Biochemist: The starting design is a nanobody against a bacterial SUI1 domain-containing protein.

The target sequence is: MSDRPVYSTDPDWGKPGTPRQPEPVRLCFARGAKGSGVTRMERLVMHPTHKDRMLSALKKHLGCGGTLKDGSFEFQGDHRDKLEKYLLGQGYKVRRVGG

The nanobody sequence is: QVQLQESGGGLVQPGGSLRLSCAASGFNLSDYAMYWVRQAPEKGLEWVSTIIQFIDVIYYKDSVKGRFTVSRDNAKNTLYLQMNSLKPEDAAQYYCARLGVSRDTGERYLYRGQGTQVTVSS

Predicted complex (target, then binder):
């Protein structure tokens, strides 16, 4: 890819204001009845007020219901692909777990 | 393909102002965390601002807070940095950047343009 980025060695410029994220954000989908289900997004380290903003923005972006409980997000439907792309775009590592 | 084009740099006296632009192509700015970073000759790459449009959050380095303002024009897919009350220590090559993370390795990538030079001299 001719526009491949320059690697950052995760430098001292550090992106202040971004919390340390020691483990990947976890995404899983729990199947429900009649093809329903919920996508859970777990272990995101972020200031609680920013999590509230993220919940509101993601509900609007995904067009679905969602909730934030005990620091974890839950969204109606299977949104793992969109959420993974979004999280990678925000600089987070992502791991899909469970099924 | 992902491209970023910075512009708007120049020579200005201390106390002056400049407005930098960052035109993006190949992706939608609103979908990614974006950064302004700078590099002075005797220093490494220095963080200036983080912009997370999706949650409407902007962070600034303490030394520029109150003097620099980030804004955006989503229709033009362009990010701006308004720099006021410029000081000699602000002189640097300025870049806008999109941070990416490799899904497979977790390695971070910095997509940036060629930069635009800001010179502050009395």
């Amino acid at each position: 890819m001719s526009d491949r980025p320059v690697y950052s060695t995760d430098p001292d410029w550090g992106k202040p204001g971004t919390p340390r994220q020691p483990e990947p954000v976890r995404l899983c989908f729990a199947r429900g009845a009649k093809g329903s289900g919920v996508t859970r997004m777990e272990r995101l380290v972020m200031h609680p007020t920013h999590k509230d903003r993220m919940l509101s923005a993601l509900k609007k972006h995904l067009g679905c219901g969602g909730t934030l409980k005990d620091g974890s997000f839950e969204f109606q439907g299977d949104h793992r692909d969109k959420l993974e792309k979004y999280l990678l775009g925000q600089g987070y590592k992502v791991r899909r777990v469970g099924g | 393909q992902v491209q970023l084009q910075e512009s708007g740099g120049g020579l200005v006296q201390p106390g002056g102002s400049l407005r930098l632009s960052c035109a993006a192509s190949g992706f939608n700015l609103s979908d990614y965390a974006m950064y302004w970073v700078r590099q002075a000759p005797e220093k490494g790459l220095e963080w200036v601002s983080t912009i997370i449009q999706f949650i409407d959050v902007i962070y600034y380095k303490d030394s520029v807070k109150g003097r620099f303002t980030v804004s955006r024009d989503n229709a033009k897919n362009t990010l701006y940095l308004q720099m006021n009350s410029l000081k000699p220590e602000d002189a640097a090559q300025y870049y806008c950047a999109r941070l990416g993370v490799s899904r497979d390795t977790g390695e971070r990538y910095l997509y940036r343009g060629q930069g635009t030079q800001v010179t502050v001299s009395s």

Numbering runs sequentially along each chain, without an antibody scheme. How does the nanobody sit?

Structural biologist: Its CDR2 lies against the target helix carrying His50, CDR1 meets target Gly89 and Gln90, and CDR3 makes a salt bridge to target Glu84. Framework residues cover the target's Trp13. All these structures and outcomes are predictions, so experiments might show different binding effects.

Biochemist: Round one pairs Y32E with Y109R. What do those tyrosines touch?

Structural biologist: Tyr32 in CDR1 rests on target Gly89, and Tyr109 in CDR3 hydrogen-bonds to target Arg4. The pair comes out level in the prediction, so the start remains the incumbent, our running best. Glu32 forms a salt bridge with target Lys85 and Arg109 bonds to target Tyr7, but CDR1 loses backbone hydrogen bonds, perhaps cancelling those gains.

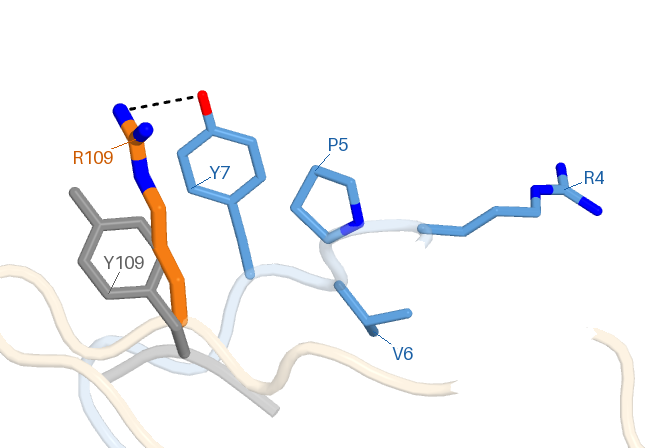
Y109R with target Arg4, Pro5, Val6 and Tyr7, showing the old side chain in gray, the new in orange and the target's residues in blue. Only one of the repeated predictions is pictured each time, with dashes for its possible hydrogen bonds; some don't hold up in repeat predictions, and the text doesn't count them.

Biochemist: What about R108K in CDR3?

Structural biologist: Arg108 only grazes the target's Tyr7, Ser8 and Gly91. The prediction is a tie. Lysine still brushes Gly91 and keeps the positive charge, so probably little changes.

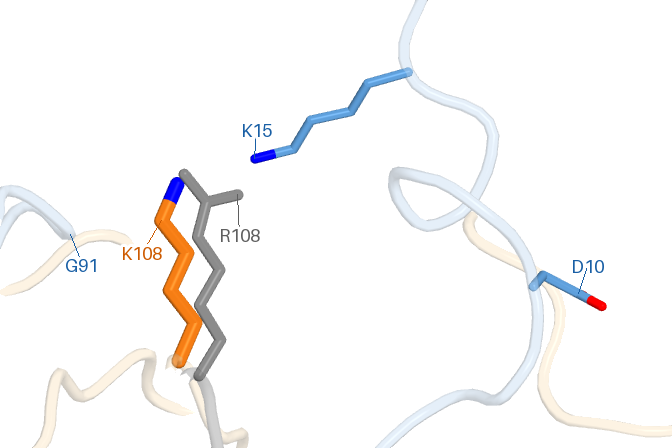
R108K with target Asp10, Lys15 and Gly91.

Biochemist: And E107I, next door?

Structural biologist: Glu107 has no lasting contact with the target, and the variant comes out even. Isoleucine finds no partner either, which may be why trading charge for hydrophobicity matters so little.

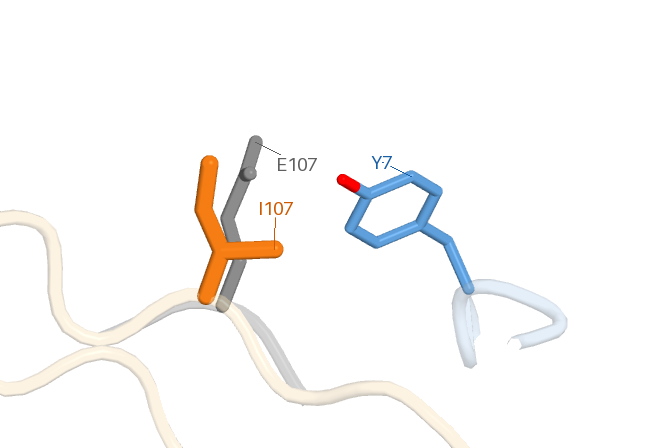
E107I with target Tyr7.

Biochemist: How does Y59S fare in CDR2?

Structural biologist: Tyr59 lies against the target's Gly17 and His50, hydrogen-bonding to the latter. The predicted standing hardly moves. Serine merely skims Gly17, suggesting that the ring's contacts are dispensable in this pose.

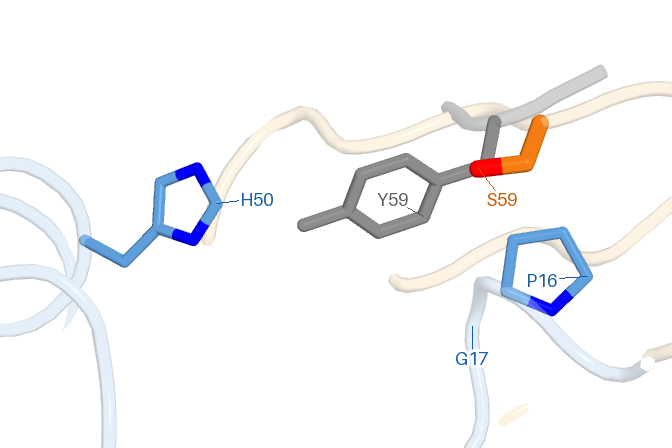
Y59S with target Pro16, Gly17 and His50.

Biochemist: Round five is V57I, also in CDR2.

Structural biologist: Val57 touches target His50. This substitution draws level with the incumbent. The longer isoleucine also reaches target Arg53, while binder Tyr59 slips off target Gly17, possibly an even trade.

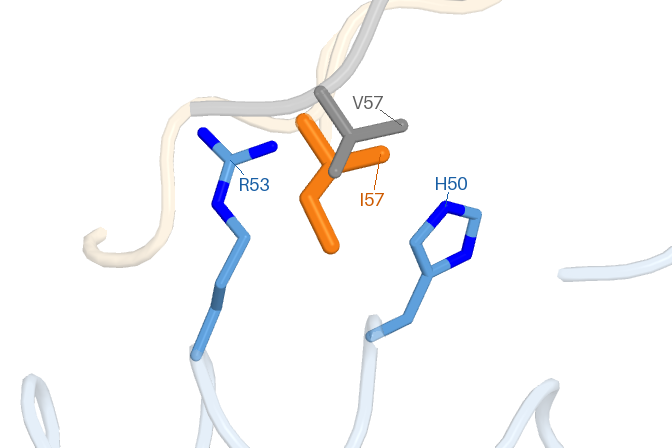
V57I with target His50 and Arg53.

Biochemist: What does Y109I do?

Structural biologist: It removes the tyrosine that lies along target Arg4 and bonds to it. The design comes out behind in the prediction. Its pose is too uncertain to read contacts from, so they cannot explain the result.

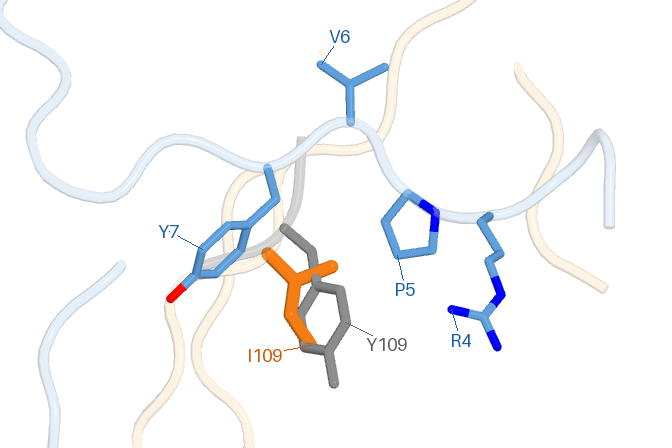
Y109I with target Arg4, Pro5, Val6 and Tyr7.

Biochemist: And L110F?

Structural biologist: Leu110 in CDR3 lightly touches the target's Pro5, Val6 and Trp13. The prediction scarcely separates variant and incumbent. The larger ring settles against Val6 and Trp13, but that closer fit brings no evident advantage.

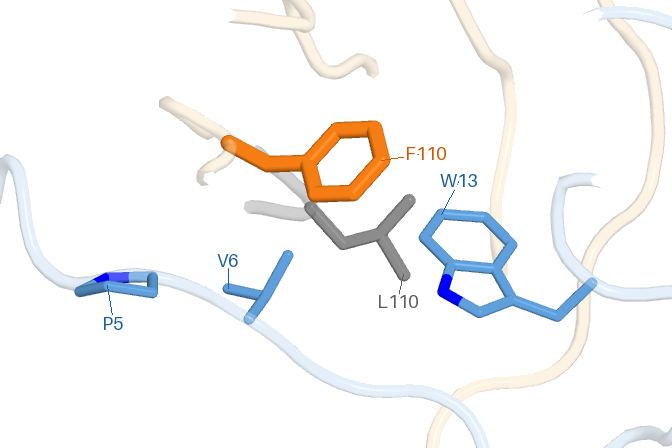
L110F with target Pro5, Val6 and Trp13.

Biochemist: Round eight makes F54L, still on the starting design.

Structural biologist: Phe54 in CDR2 sits against the target's helical residues Ala57, Leu58, His61 and Tyr86. The variant comes out far ahead in the prediction and becomes the incumbent. Leucine keeps His61 and Tyr86, and the pose shifts. Binder Ala33 and Gln53 gain hydrogen bonds involving backbone atoms with target Gln90 and Tyr86, respectively, and binder Ile52 meets Gln90. The smaller side chain may let these loops seat more closely.

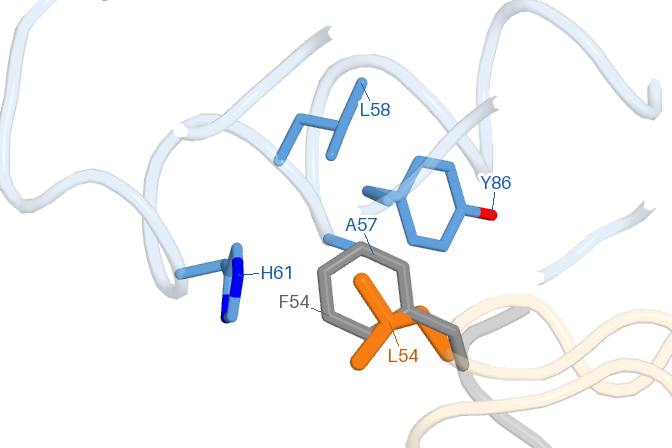
F54L with target Ala57, Leu58, His61 and Tyr86.

Biochemist: With F54L carried forward, what do S30R and V57I do together?

Structural biologist: Ser30 in CDR1 grazes target Gln90, and Val57 still touches target His50. Together they fall behind in the prediction. Arg30 finds no stable partner, while Ile57 reaches target Arg53 as binder Ile55 loses it. V57I was neutral earlier, which casts suspicion on the arginine, but that was in a different pose.

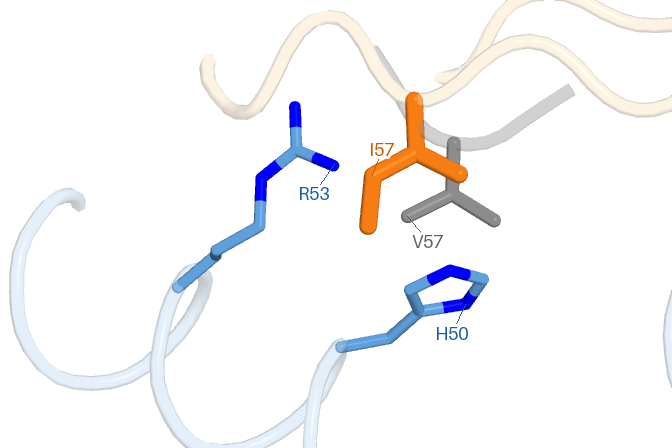
V57I with target His50 and Arg53.

Biochemist: Suppose V57I comes with Y109I instead?

Structural biologist: In this incumbent, Val57 meets target His50 and Tyr109 only brushes target Tyr7. The outcome is a draw. Ile57 again adds target Arg53, and Ile109 rests on target Pro5. Tyr109 is no longer bonding to target Arg4, which may make it easier to replace than in round six.

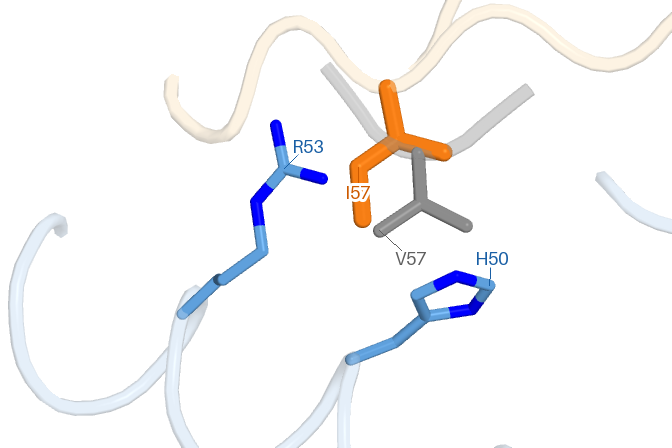
V57I beside target His50 and Arg53.

Biochemist: Round eleven is A33R, in CDR1.

Structural biologist: Ala33 nestles against target Gln90, with backbone hydrogen bonds to it and to target Gly89. Arginine comes out behind in the prediction. It reaches the target's Pro19 and bonds to Tyr92 and the backbones of Gly17 and Gln90. However, the pose shifts, binder Ile52 leaves Gln90, and binder Gln53 loses its hydrogen bonds. Accommodating the long, charged side chain seems to cost more than it returns.

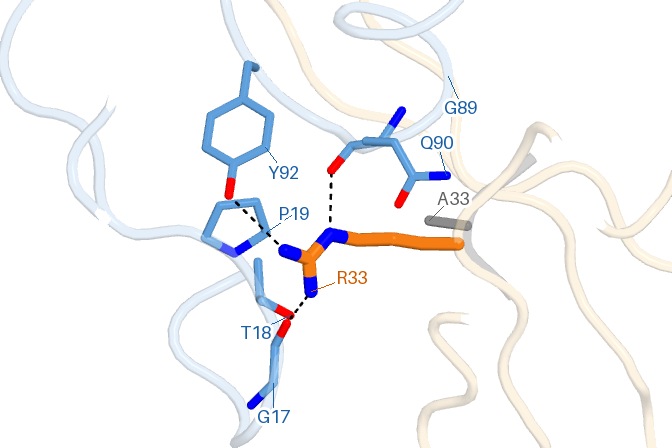
A33R with target Gly17, Thr18, Pro19, Gly89, Gln90 and Tyr92.

Biochemist: And A33R combined with Y109I?

Structural biologist: Ala33 holds target Gly89 and Gln90, while Tyr109 skims target Tyr7. The prediction puts this pair behind the incumbent. Ile109 has no steady partner, and Arg33 makes much the same bonds as before, with a shifted pose and the same CDR2 losses. Since A33R alone also trails, it is the likelier cause.

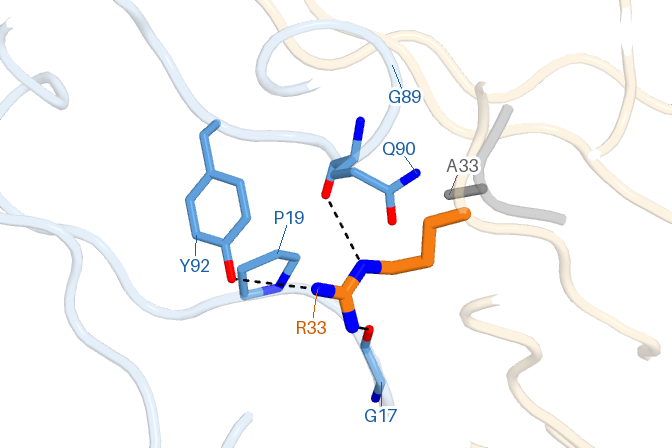
A33R with target Gly17, Pro19, Gly89, Gln90 and Tyr92.

Biochemist: What happens with Y59N and Y109F?

Structural biologist: Tyr59 now lies along the target loop at Gly17, Thr18 and Pro19, while Tyr109 just reaches target Tyr7. This design lands far behind in the prediction. Phe109 rests against Tyr7, but Asn59 loses the loop and binder Gln53 loses its bonds. The ring at 59 may matter more in this pose than in round four, though neither substitution is isolated.

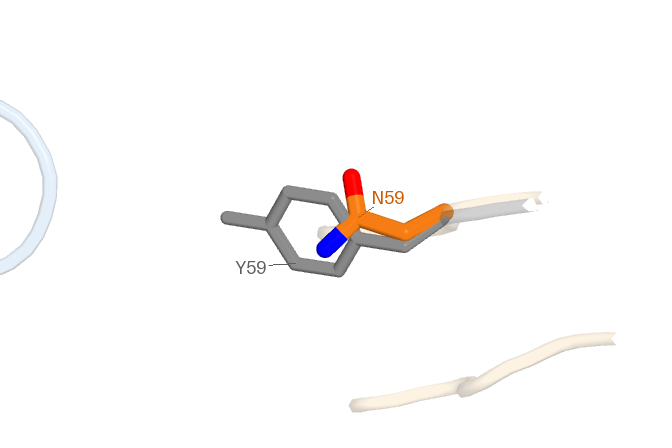
Y59N, with the old binder laid onto the new pose and no target residue near enough to draw.

Biochemist: Round fourteen combines A33N and L110W.

Structural biologist: Ala33 bonds to target Gly89 and Gln90, while Leu110 touches target Trp13 and pairs its backbone with target Val6. The combination comes out behind. Tryptophan keeps those contacts and adds packing against Val6, whereas Asn33 loses the Gly89 bond, and binder Gln53 again loses its bonds. Disruption around position 33 is plausible, but either substitution could contribute.

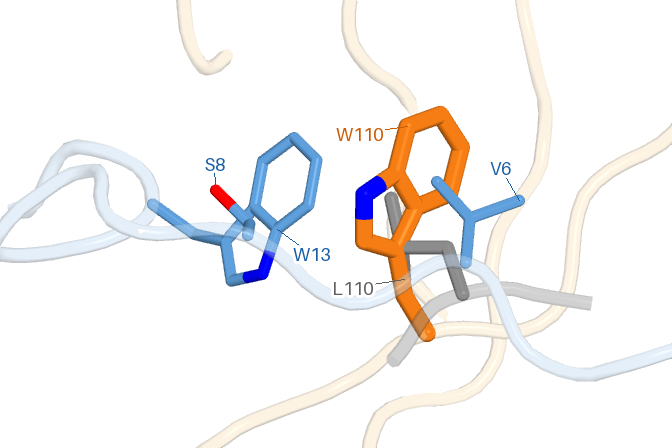
L110W with target Val6, Ser8 and Trp13.

Biochemist: How about Q53K with V57E?

Structural biologist: Binder Gln53 makes backbone hydrogen bonds with target Tyr86 and Gln90, and Val57 contacts target His50. In the prediction, the pair falls far behind. Glu57 stays on His50, but Lys53 has no lasting contact, and binder Leu54 leaves target His61. Charges without salt-bridge partners may suit this surface poorly, though their effects cannot be separated.

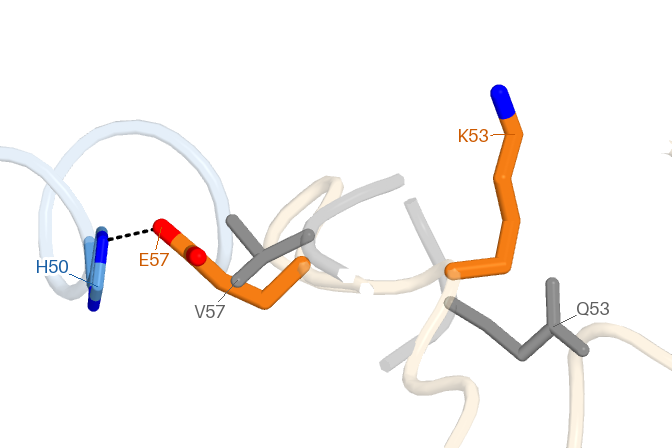
Q53K and V57E with target His50, the old binder laid onto the new pose.

Biochemist: And A33H with Q53L?

Structural biologist: Both original residues engage target Gln90, with Ala33 also bonding to target Gly89 and Gln53 to target Tyr86. The variant comes out far behind. His33 bonds to target Gln90 and Tyr92 but gives up Gly89, and Leu53 disengages. The new polar contacts probably cannot replace the lost backbone bonds.

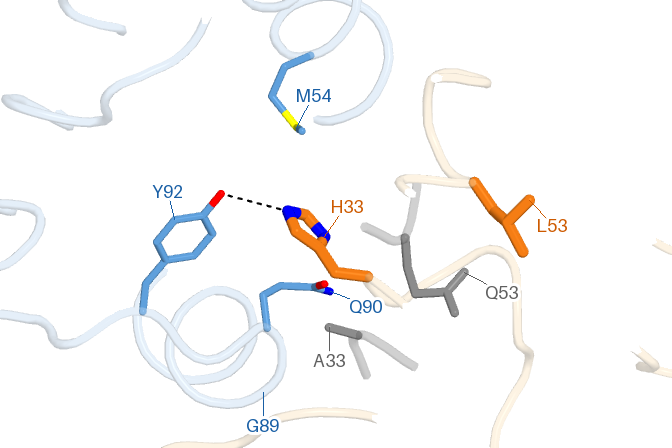
A33H and Q53L with target Met54, Gly89, Gln90 and Tyr92.

Biochemist: Round seventeen pairs A33L with L54F.

Structural biologist: Ala33 sits on target Gly89 and Gln90, and Leu54 on target His61 and Tyr86. The prediction puts this pair far ahead, making it the incumbent. Leu33 keeps the Gly89 backbone bond and spans target Pro19 and Gln90. The pose shifts, and Phe54 occupies a different site from its original one, among the target's Met46, His50, Arg53, Met54 and Gln90. Binder Tyr35 and Thr50 gain hydrogen bonds to target Thr18 and the Pro16 backbone, respectively. Binder Gln53 loses its bonds here too, but the new packing apparently more than compensates.

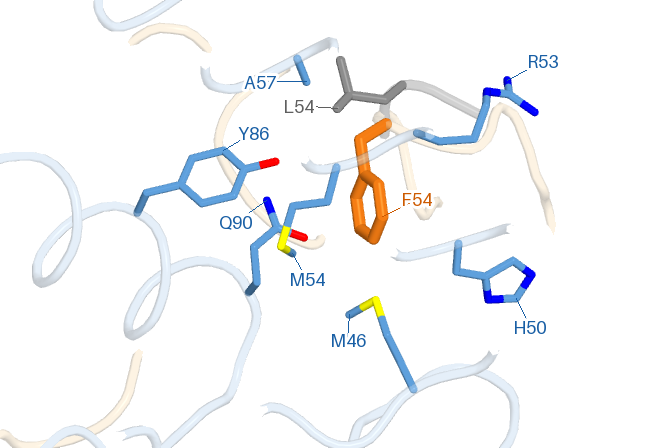
L54F with target Met46, His50, Arg53, Met54, Ala57, Tyr86 and Gln90, the old binder laid onto the new pose.

Biochemist: Which design is best overall?

Structural biologist: That one, with the sequence: QVQLQESGGGLVQPGGSLRLSCAASGFNLSDYLMYWVRQAPEKGLEWVSTIIQFIDVIYYKDSVKGRFTVSRDNAKNTLYLQMNSLKPEDAAQYYCARLGVSRDTGERYLYRGQGTQVTVSS

It comes out far ahead of the start, with a confidently predicted interface. Because Phe54 is restored, A33L is the only difference between them, so that comparison credits the gain to Leu33.

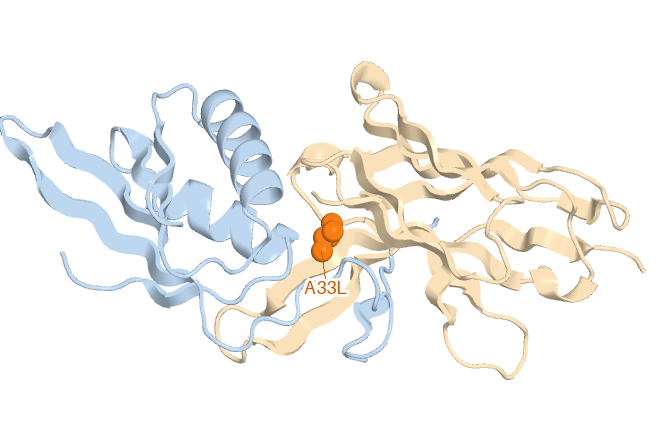
The whole final complex, with the target pale blue, the binder pale orange and the A33L side chain as orange spheres.

Biochemist: So what does this target want from a binder?

Structural biologist: The predictions favor a medium-sized aliphatic side chain, leucine, at binder position 33, bridging target Pro19 and Gln90 while its backbone holds target Gly89. Position 54 suits a hydrophobic residue whose best size seems to depend on the pose: leucine does better alongside Ala33, but the best design pairs phenylalanine with Leu33.

Around that core, binder Tyr35, Trp47 and Tyr59 lay aromatic rings along the target loop from Trp13 to Thr18. Binder Asp56 and Arg103 complement the charges of target Arg53 and Glu84, Val101 provides nonpolar packing near target Leu88, and the backbones of Leu110 and Arg112 pair with the target strand at Ser8 and Val6.

The predictions argue against arginine at 33 and, less directly since they come in pairs, against asparagine or histidine there, replacing Gln53, or shrinking Tyr59 once it lines the target loop. Extra contacts alone are a poor guide, since added bulk at 57 or 110 brings no predicted gain.